Side-chain changes in a nanobody against a helix-turn-helix protein

The target was a helix-turn-helix protein from Cyanobacteriota.

Target sequence: MGRAGKALKQVLENYDISQNKLAVALGVRRSVVYRWYHELTDPTAETVAEIATALKSINPEAAAEFIRLYVGDFL

Starting nanobody, numbered sequentially along the chain: EVQLVESGGGLVQPGGSLTLSCAASGFTFSDYLMAWYRQAPGKKRELVAYIFQNGTDGYMKSVKGRFTISRDNAKNSVYLQMNSLRAEDTAVYYCAAANIGIREPYWGQGTLVTVSS

Structure prediction before any mutation:
């Protein structure tokens, strides 16, 4: 299970952000977000940065929480 | 050998300013998310600010508008400009580096910032 996918799933649920809303902000098909959300594929490091950028455009608090979960999962 | 070395901490009056620096070595700096964390006495280490390799940055609510994170990939360095300092900003500040390809972030030893009235 991918670390970025776990963080993303929790943030989308906690901040009531739909997978489609994130996909639109990223400029990707919803199926790409679906695969991350369900841990079927992992985003690349560059894509993690793009996910954070998209989350920030939607809700800066969601972006900060994504980073806390993404980094804090190590601790 | 990976190293993150923080500097710039010190004693400052409320309302004052400090600039923290973190010099990195032993990894490809431009591929990493860089972040500042802080730990006040008796509290958990908490995220202060982050900056991705593409320049996307963000801040915890209590420091937004007062702190600015920046990075210089040519110098393998990340900075935290801290303005309008308050007593509650007193903490040890840690530089962190993370990438999806490593299991645990790299951490520095920390630099102490004391804001006393």
């Amino acid at each position: 299970m991918g670390r970025a996918g776990k963080a993303l799933k929790q943030v989308l649920e906690n901040y009531d952000i739909s997978q489609n809303k994130l996909a639109v902000a990223l400029g990707v098909r919803r199926s790409v977000v679906y695969r991350w959300y369900h841990e079927l594929t992992d985003p690349t490091a560059e894509t993690v940065a793009e996910i954070a950028t998209a989350l920030k455009s939607i809700n800066p608090e969601a972006a900060a929480e994504f980073i806390r979960l993404y980094v804090g999962d190590f601790l | 050998e990976v190293q993150l070395v923080e500097s710039g901490g010190g004693l400052v009056q409320p309302g004052g300013s400090l600039t923290l620096s973190c010099a990195a070595s032993g990894f490809t700096f431009s591929d990493y998310l860089m972040a500042w964390y802080r730990q006040a006495p008796g509290k958990k280490r908490e995220l202060v600010a982050y900056i991705f390799q593409n320049g996307t940055d963000g801040y915890m609510k209590s420091v937004k508008g007062r702190f600015t994170i920046s990075r210089d990939n040519a110098k393998n360095s990340v900075y935290l400009q801290m303005n309008s300092l308050r007593a509650e900003d007193t903490a040890v500040y840690y530089c962190a580096a993370a990438n999806i390809g490593i299991r645990e972030p790299y951490w520095g030893q920390g630099t102490l910032v004391t804001v006393s009235s």

All structures and effects on binding came from computation, not experiment.

1. The starting nanobody served as the first working design and received I100D+R103Y+P105M, all in CDR3. I100 had packed against target A45 and Y70, with a backbone hydrogen bond to the latter; R103 had grazed target F74, and P105 had rested on target V71. The variant ranked far worse and was dropped. It could not be placed reliably on the target. A charge at the nonpolar contact of position 100 was one possible cause.

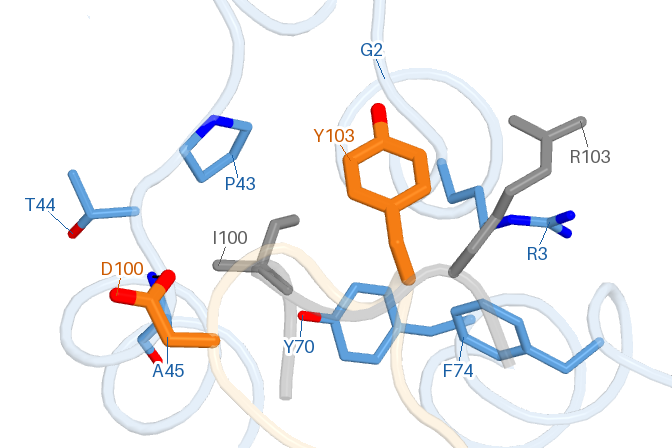
I100D and R103Y near target A45, Y70 and F74, with old side chains gray, new ones orange and target residues blue. Here and below, any dashes link polar atoms that lie close in one sampled model; the discussion ignores those that don't recur across predictions.

2. P105G removed the CDR3 proline that lay against target V71. Predicted to bind far more tightly, this variant became the working design. Glycine only brushed target F74 and L75, but the nanobody shifted. Its Y37 moved from target V71 to L75, Y50 reached target A64, and K61 formed a salt bridge with target E61, while L33 left target Y70 and L47 left target I67. Removing the rigid ring probably let the whole interface settle differently.

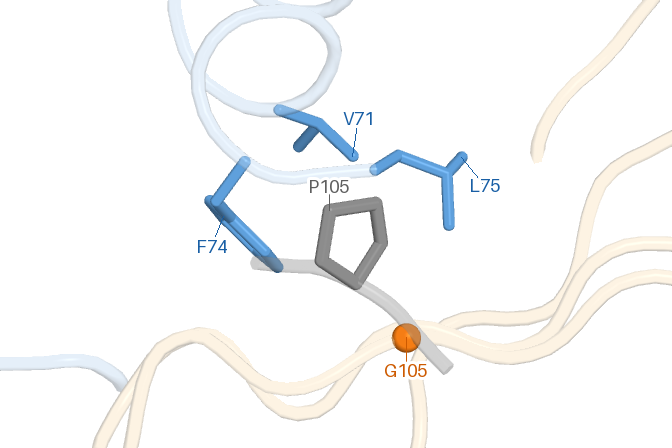
P105G beside target V71, F74 and L75.

3. I100F enlarged the CDR3 residue that now sat against target A45, V48 and V71. The change was expected to hurt greatly and was not kept. Phenylalanine retained those partners and added target Y70 and F74, but nanobody Y37 and A96 both lost target L75. The ring may have fitted this patch only at the expense of packing elsewhere.

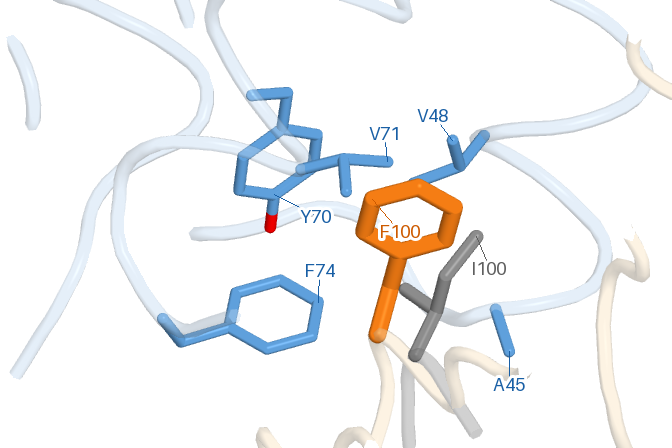
I100F among target A45, V48, Y70, V71 and F74.

4. In F52N+N99I+Y106K, the CDR2 residue F52 had covered target V48, A49, A52 and I67, while N99 and Y106 in CDR3 had skimmed target F74 and L75, respectively. Predicted binding was far weaker, and the working design stood. No dependable binding arrangement emerged. Taking an aromatic ring off a nonpolar helical surface was a plausible cause, though the three effects could not be separated.

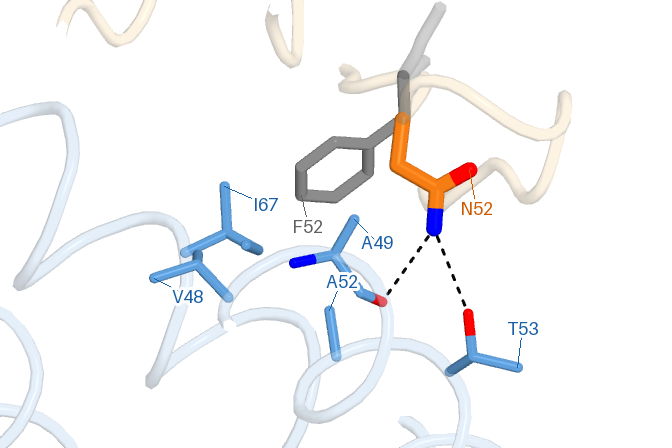
F52N facing target V48, A49, A52 and I67.

5. Y50F+Y59I+I100Y altered two CDR2 tyrosines and the CDR3 isoleucine. Y50 had lain on target A64 and I67, Y59 had just reached target A64, and I100 had contacted target A45, V48 and V71. This combination ranked far worse and was set aside. Its placement was too uncertain to assign contacts, but tyrosine at 100 may have been too bulky, as phenylalanine seemed to be.

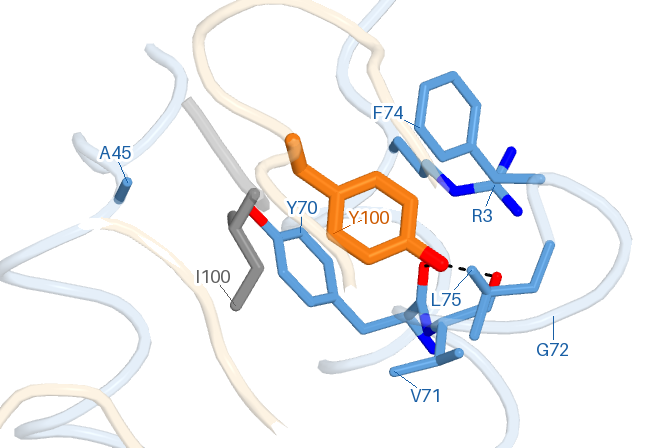
I100Y with target A45, Y70, V71 and F74.

6. D57A+N99S+I100V shortened three side chains. D57 in CDR2 had held target K56 through a salt bridge and a backbone hydrogen bond, N99 had grazed target F74, and I100 had met target A45, V48 and V71. The variant was expected to be a much weaker binder and was discarded. A57 kept only the backbone bond, S99 stayed marginal, and V100 contacted target A45 and Y70. Lost charge pairing, poorer nonpolar packing or both could have been responsible.

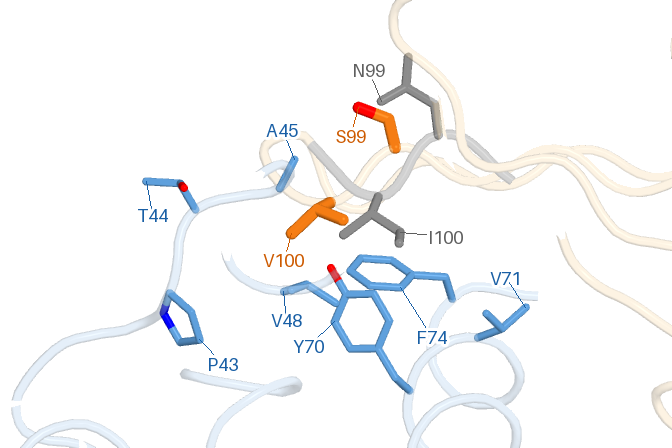
I100V and N99S near target A45, V48, Y70, V71 and F74.

7. Before T56N+D57K+E104K, T56 in CDR2 had lightly touched target T53, D57 had paired with target K56, and E104 in CDR3 had brushed target F74. The variant ranked about the same, leaving the working design in place. K57 lost the salt bridge but kept the backbone bond, and K104 remained peripheral. N56 hydrogen-bonded to target T53, K56 and the backbone of A49, perhaps offsetting the charge reversal next to it.

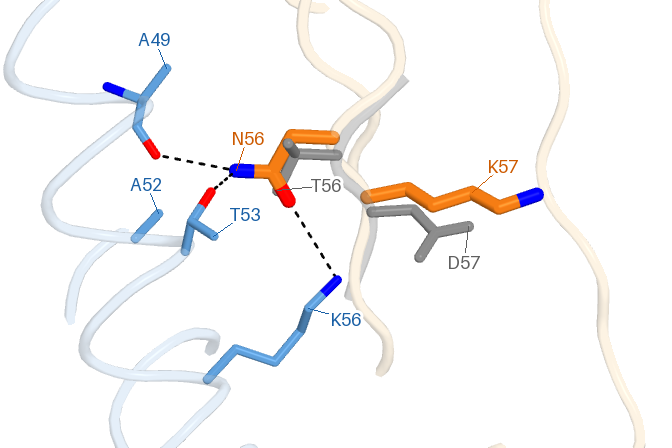
T56N and D57K opposite target A49, A52, T53 and K56.

8. N99V+R103H+G105S fell within CDR3. R103 had formed a salt bridge with target D73 and packed against target F74 and R3, despite the latter's like charge. N99 had skimmed target F74, and G105 target F74 and L75. The variant was predicted to bind far more weakly and was not retained. With no trustworthy complex to inspect, losing the salt bridge or glycine's flexibility remained only possible explanations.

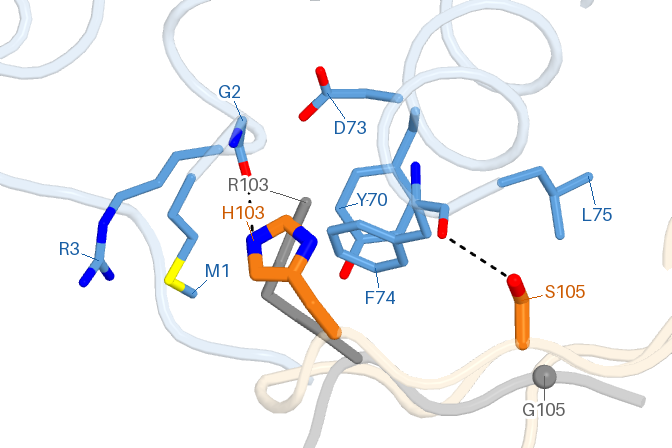
R103H and G105S alongside target R3, D73, F74 and L75.

9. F52H replaced the CDR2 ring lying across target V48, A49, A52 and I67. It ranked far worse, so phenylalanine stayed. Histidine held only target A49, and new packing by nanobody L33, A98 and I100 did not compensate. This lone change suggested that the patch needed a large hydrophobic face, which the smaller, more polar histidine could not supply.

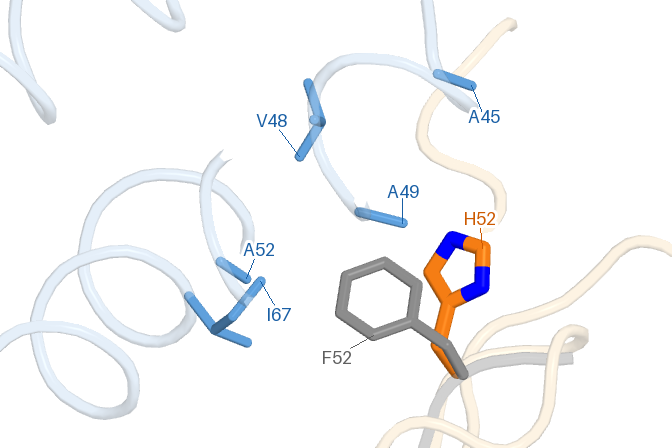
F52H against target V48, A49, A52 and I67.

10. Y50F+Y59W+R103L changed Y50, which had rested on target A64 and I67; Y59, which had grazed target A64; and R103, which had engaged target R3, D73 and F74. Together the changes were expected to hurt badly, and none was kept. F50 added target A63, W59 met target K56, and L103 preserved its packing without the salt bridge. Nanobody I100 also slipped from target V71 to Y70. These losses may have outweighed the added contacts.

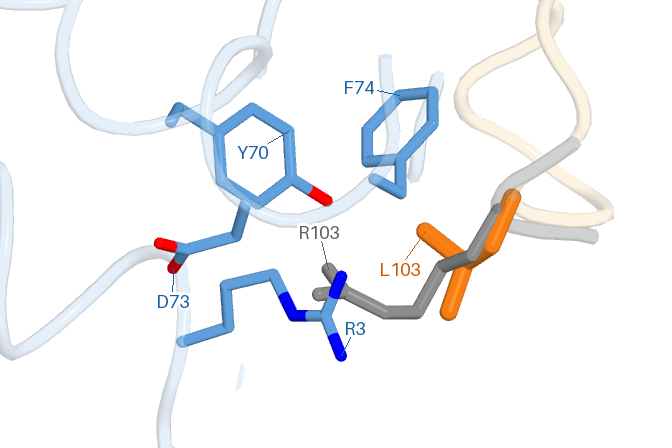
R103L near target R3, Y70, D73 and F74.

11. E104F put an aromatic ring at a CDR3 position that had scarcely touched target F74. Predicted binding was essentially unchanged, as was the working design. The ring made no closer contact. Elsewhere, nanobody M60 gained target A64, A96 lost target L75, and K61 lost its salt bridge. Position 104 probably lay too far toward the edge for its chemistry to matter much.

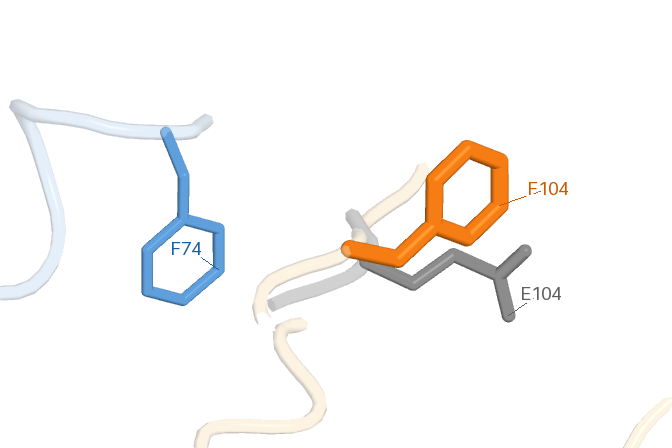
E104F next to target F74.

12. I100G removed the side chain nestled against target A45, V48 and V71. The variant ranked worse and was passed over. Glycine made a backbone hydrogen bond to target Y70, and nanobody A98 reached target V71, but R103 lost its salt bridge to target D73. The new contacts apparently made up for only part of isoleucine's packing.

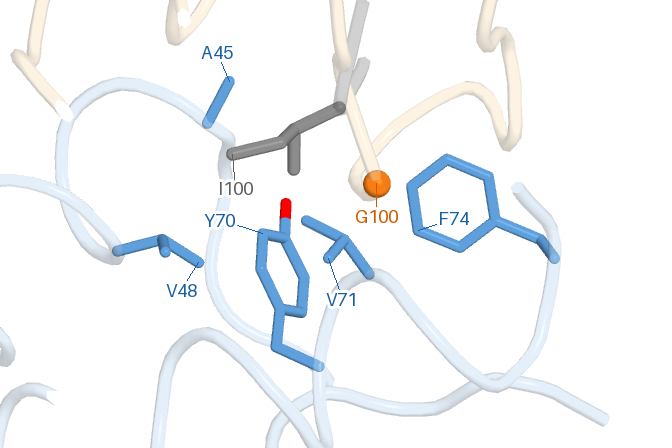
I100G amid target A45, V48, Y70 and V71.

13. D57E+A96M+Y106W enlarged three residues. D57 had paired with target K56, while in CDR3 A96 had packed against target L75 and Y106 had brushed it. A much weaker binder was expected, and the changes were dropped. E57 kept the backbone bond but lost the salt bridge despite its charge. M96 contacted target V71 and L75, and W106 stayed marginal. Nanobody Y37 lost target L75 and I100 lost target A45, possibly through crowding by methionine.

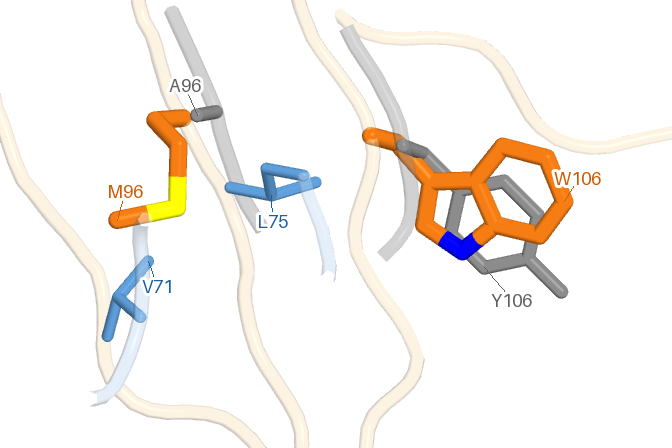
A96M and Y106W by target V71 and L75.

14. L33F+T56A+E104K involved three faint contacts: L33 in CDR1 with target I67, T56 with target T53, and E104 with target F74. The variant was predicted to bind more tightly and became the working design. F33 packed against target I67 and V71, and nanobody L47 regained target I67, although Y50 left target A64 and K61 lost its salt bridge. A56 and K104 remained peripheral. Fuller nonpolar packing at 33 was a plausible reason, but no variant isolated it.

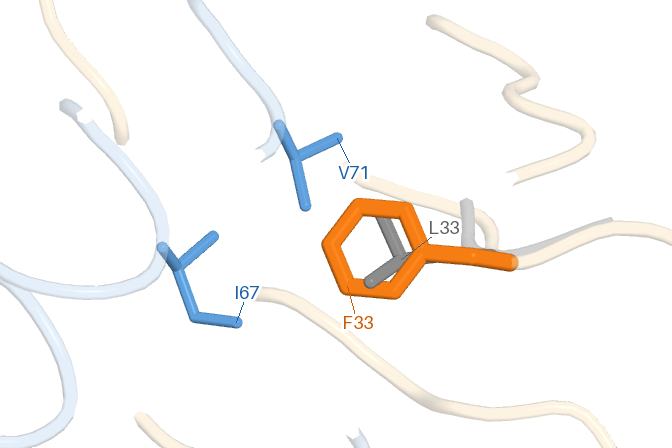
L33F beside target I67 and V71.

15. I100V trimmed one carbon from the residue contacting target A45, V48 and V71. The change was expected to hurt, so isoleucine was retained. Valine lay against target Y70 and F74 instead, and nanobody A98 lost target F74. Even this similar side chain seemed too short to fill the same space.

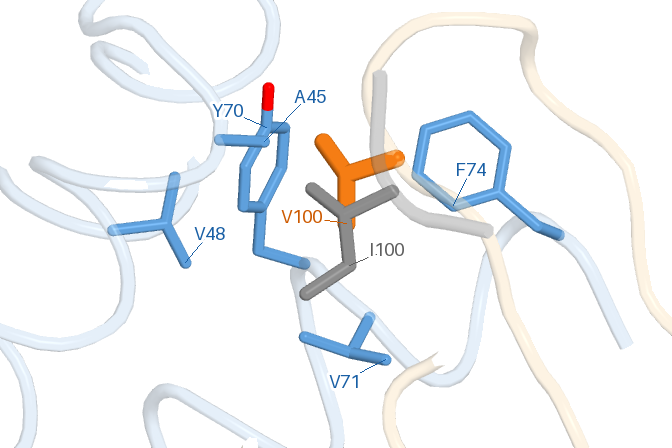
I100V with target A45, V48, Y70, V71 and F74.

16. D57L+N99S+Y106L replaced the aspartate paired with target K56 and two residues that had skimmed target F74 and L75. It ranked far worse and was not adopted. No reliable complex was obtained, leaving the cause open, although leucine could not have matched the lysine's charge.

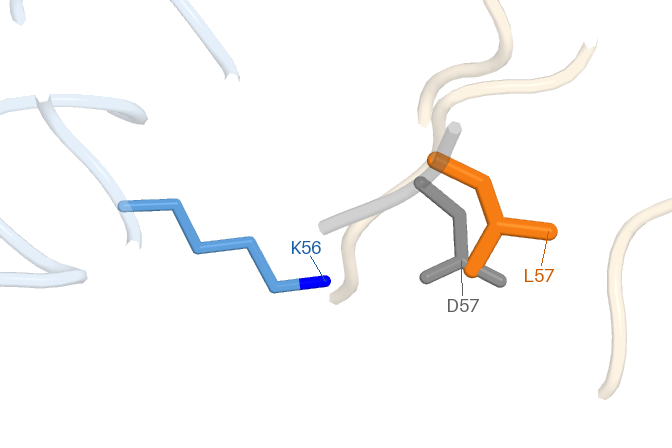
D57L opposite target K56.

The best design overall was variant 14, which carried L33F+T56A+E104K+P105G relative to the start. It ranked far better than the starting nanobody, and its interface was predicted with confidence.

Final sequence: EVQLVESGGGLVQPGGSLTLSCAASGFTFSDYFMAWYRQAPGKKRELVAYIFQNGADGYMKSVKGRFTISRDNAKNSVYLQMNSLRAEDTAVYYCAAANIGIRKGYWGQGTLVTVSS

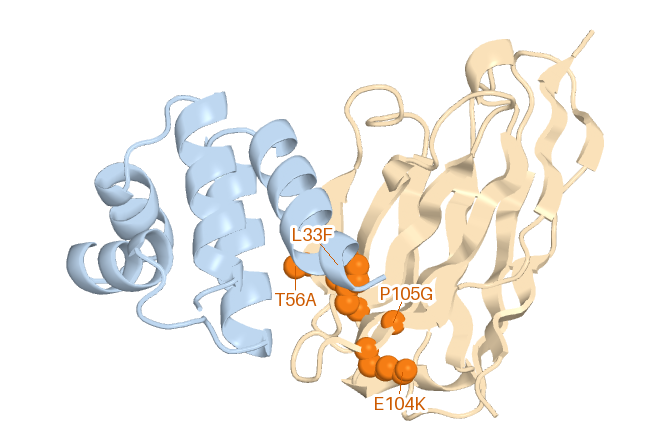
The final complex, with the target pale blue, the nanobody pale orange and side chains that differ from the start as orange spheres.

The predictions favored closely fitted hydrophobic side chains on the target's helices: phenylalanine at 52 over target V48, A49, A52 and I67, and isoleucine at 100 against target A45, V48 and V71. They strongly preferred glycine to proline at 105 and, less certainly, supported phenylalanine at 33 against target I67 and V71. Nanobody Y37, A96 and W107 covered target L75.

Around this core, the best design kept salt bridges from D57 to target K56 and from R103 to target D73. Neither was tested alone, and the first was lost without evident cost when N56 added hydrogen bonds. Nanobody position 104 tolerated very different side chains. The predictions argued against smaller polar residues at 52, against either larger or smaller residues at 100, and against bulk that gained local contacts while displacing others.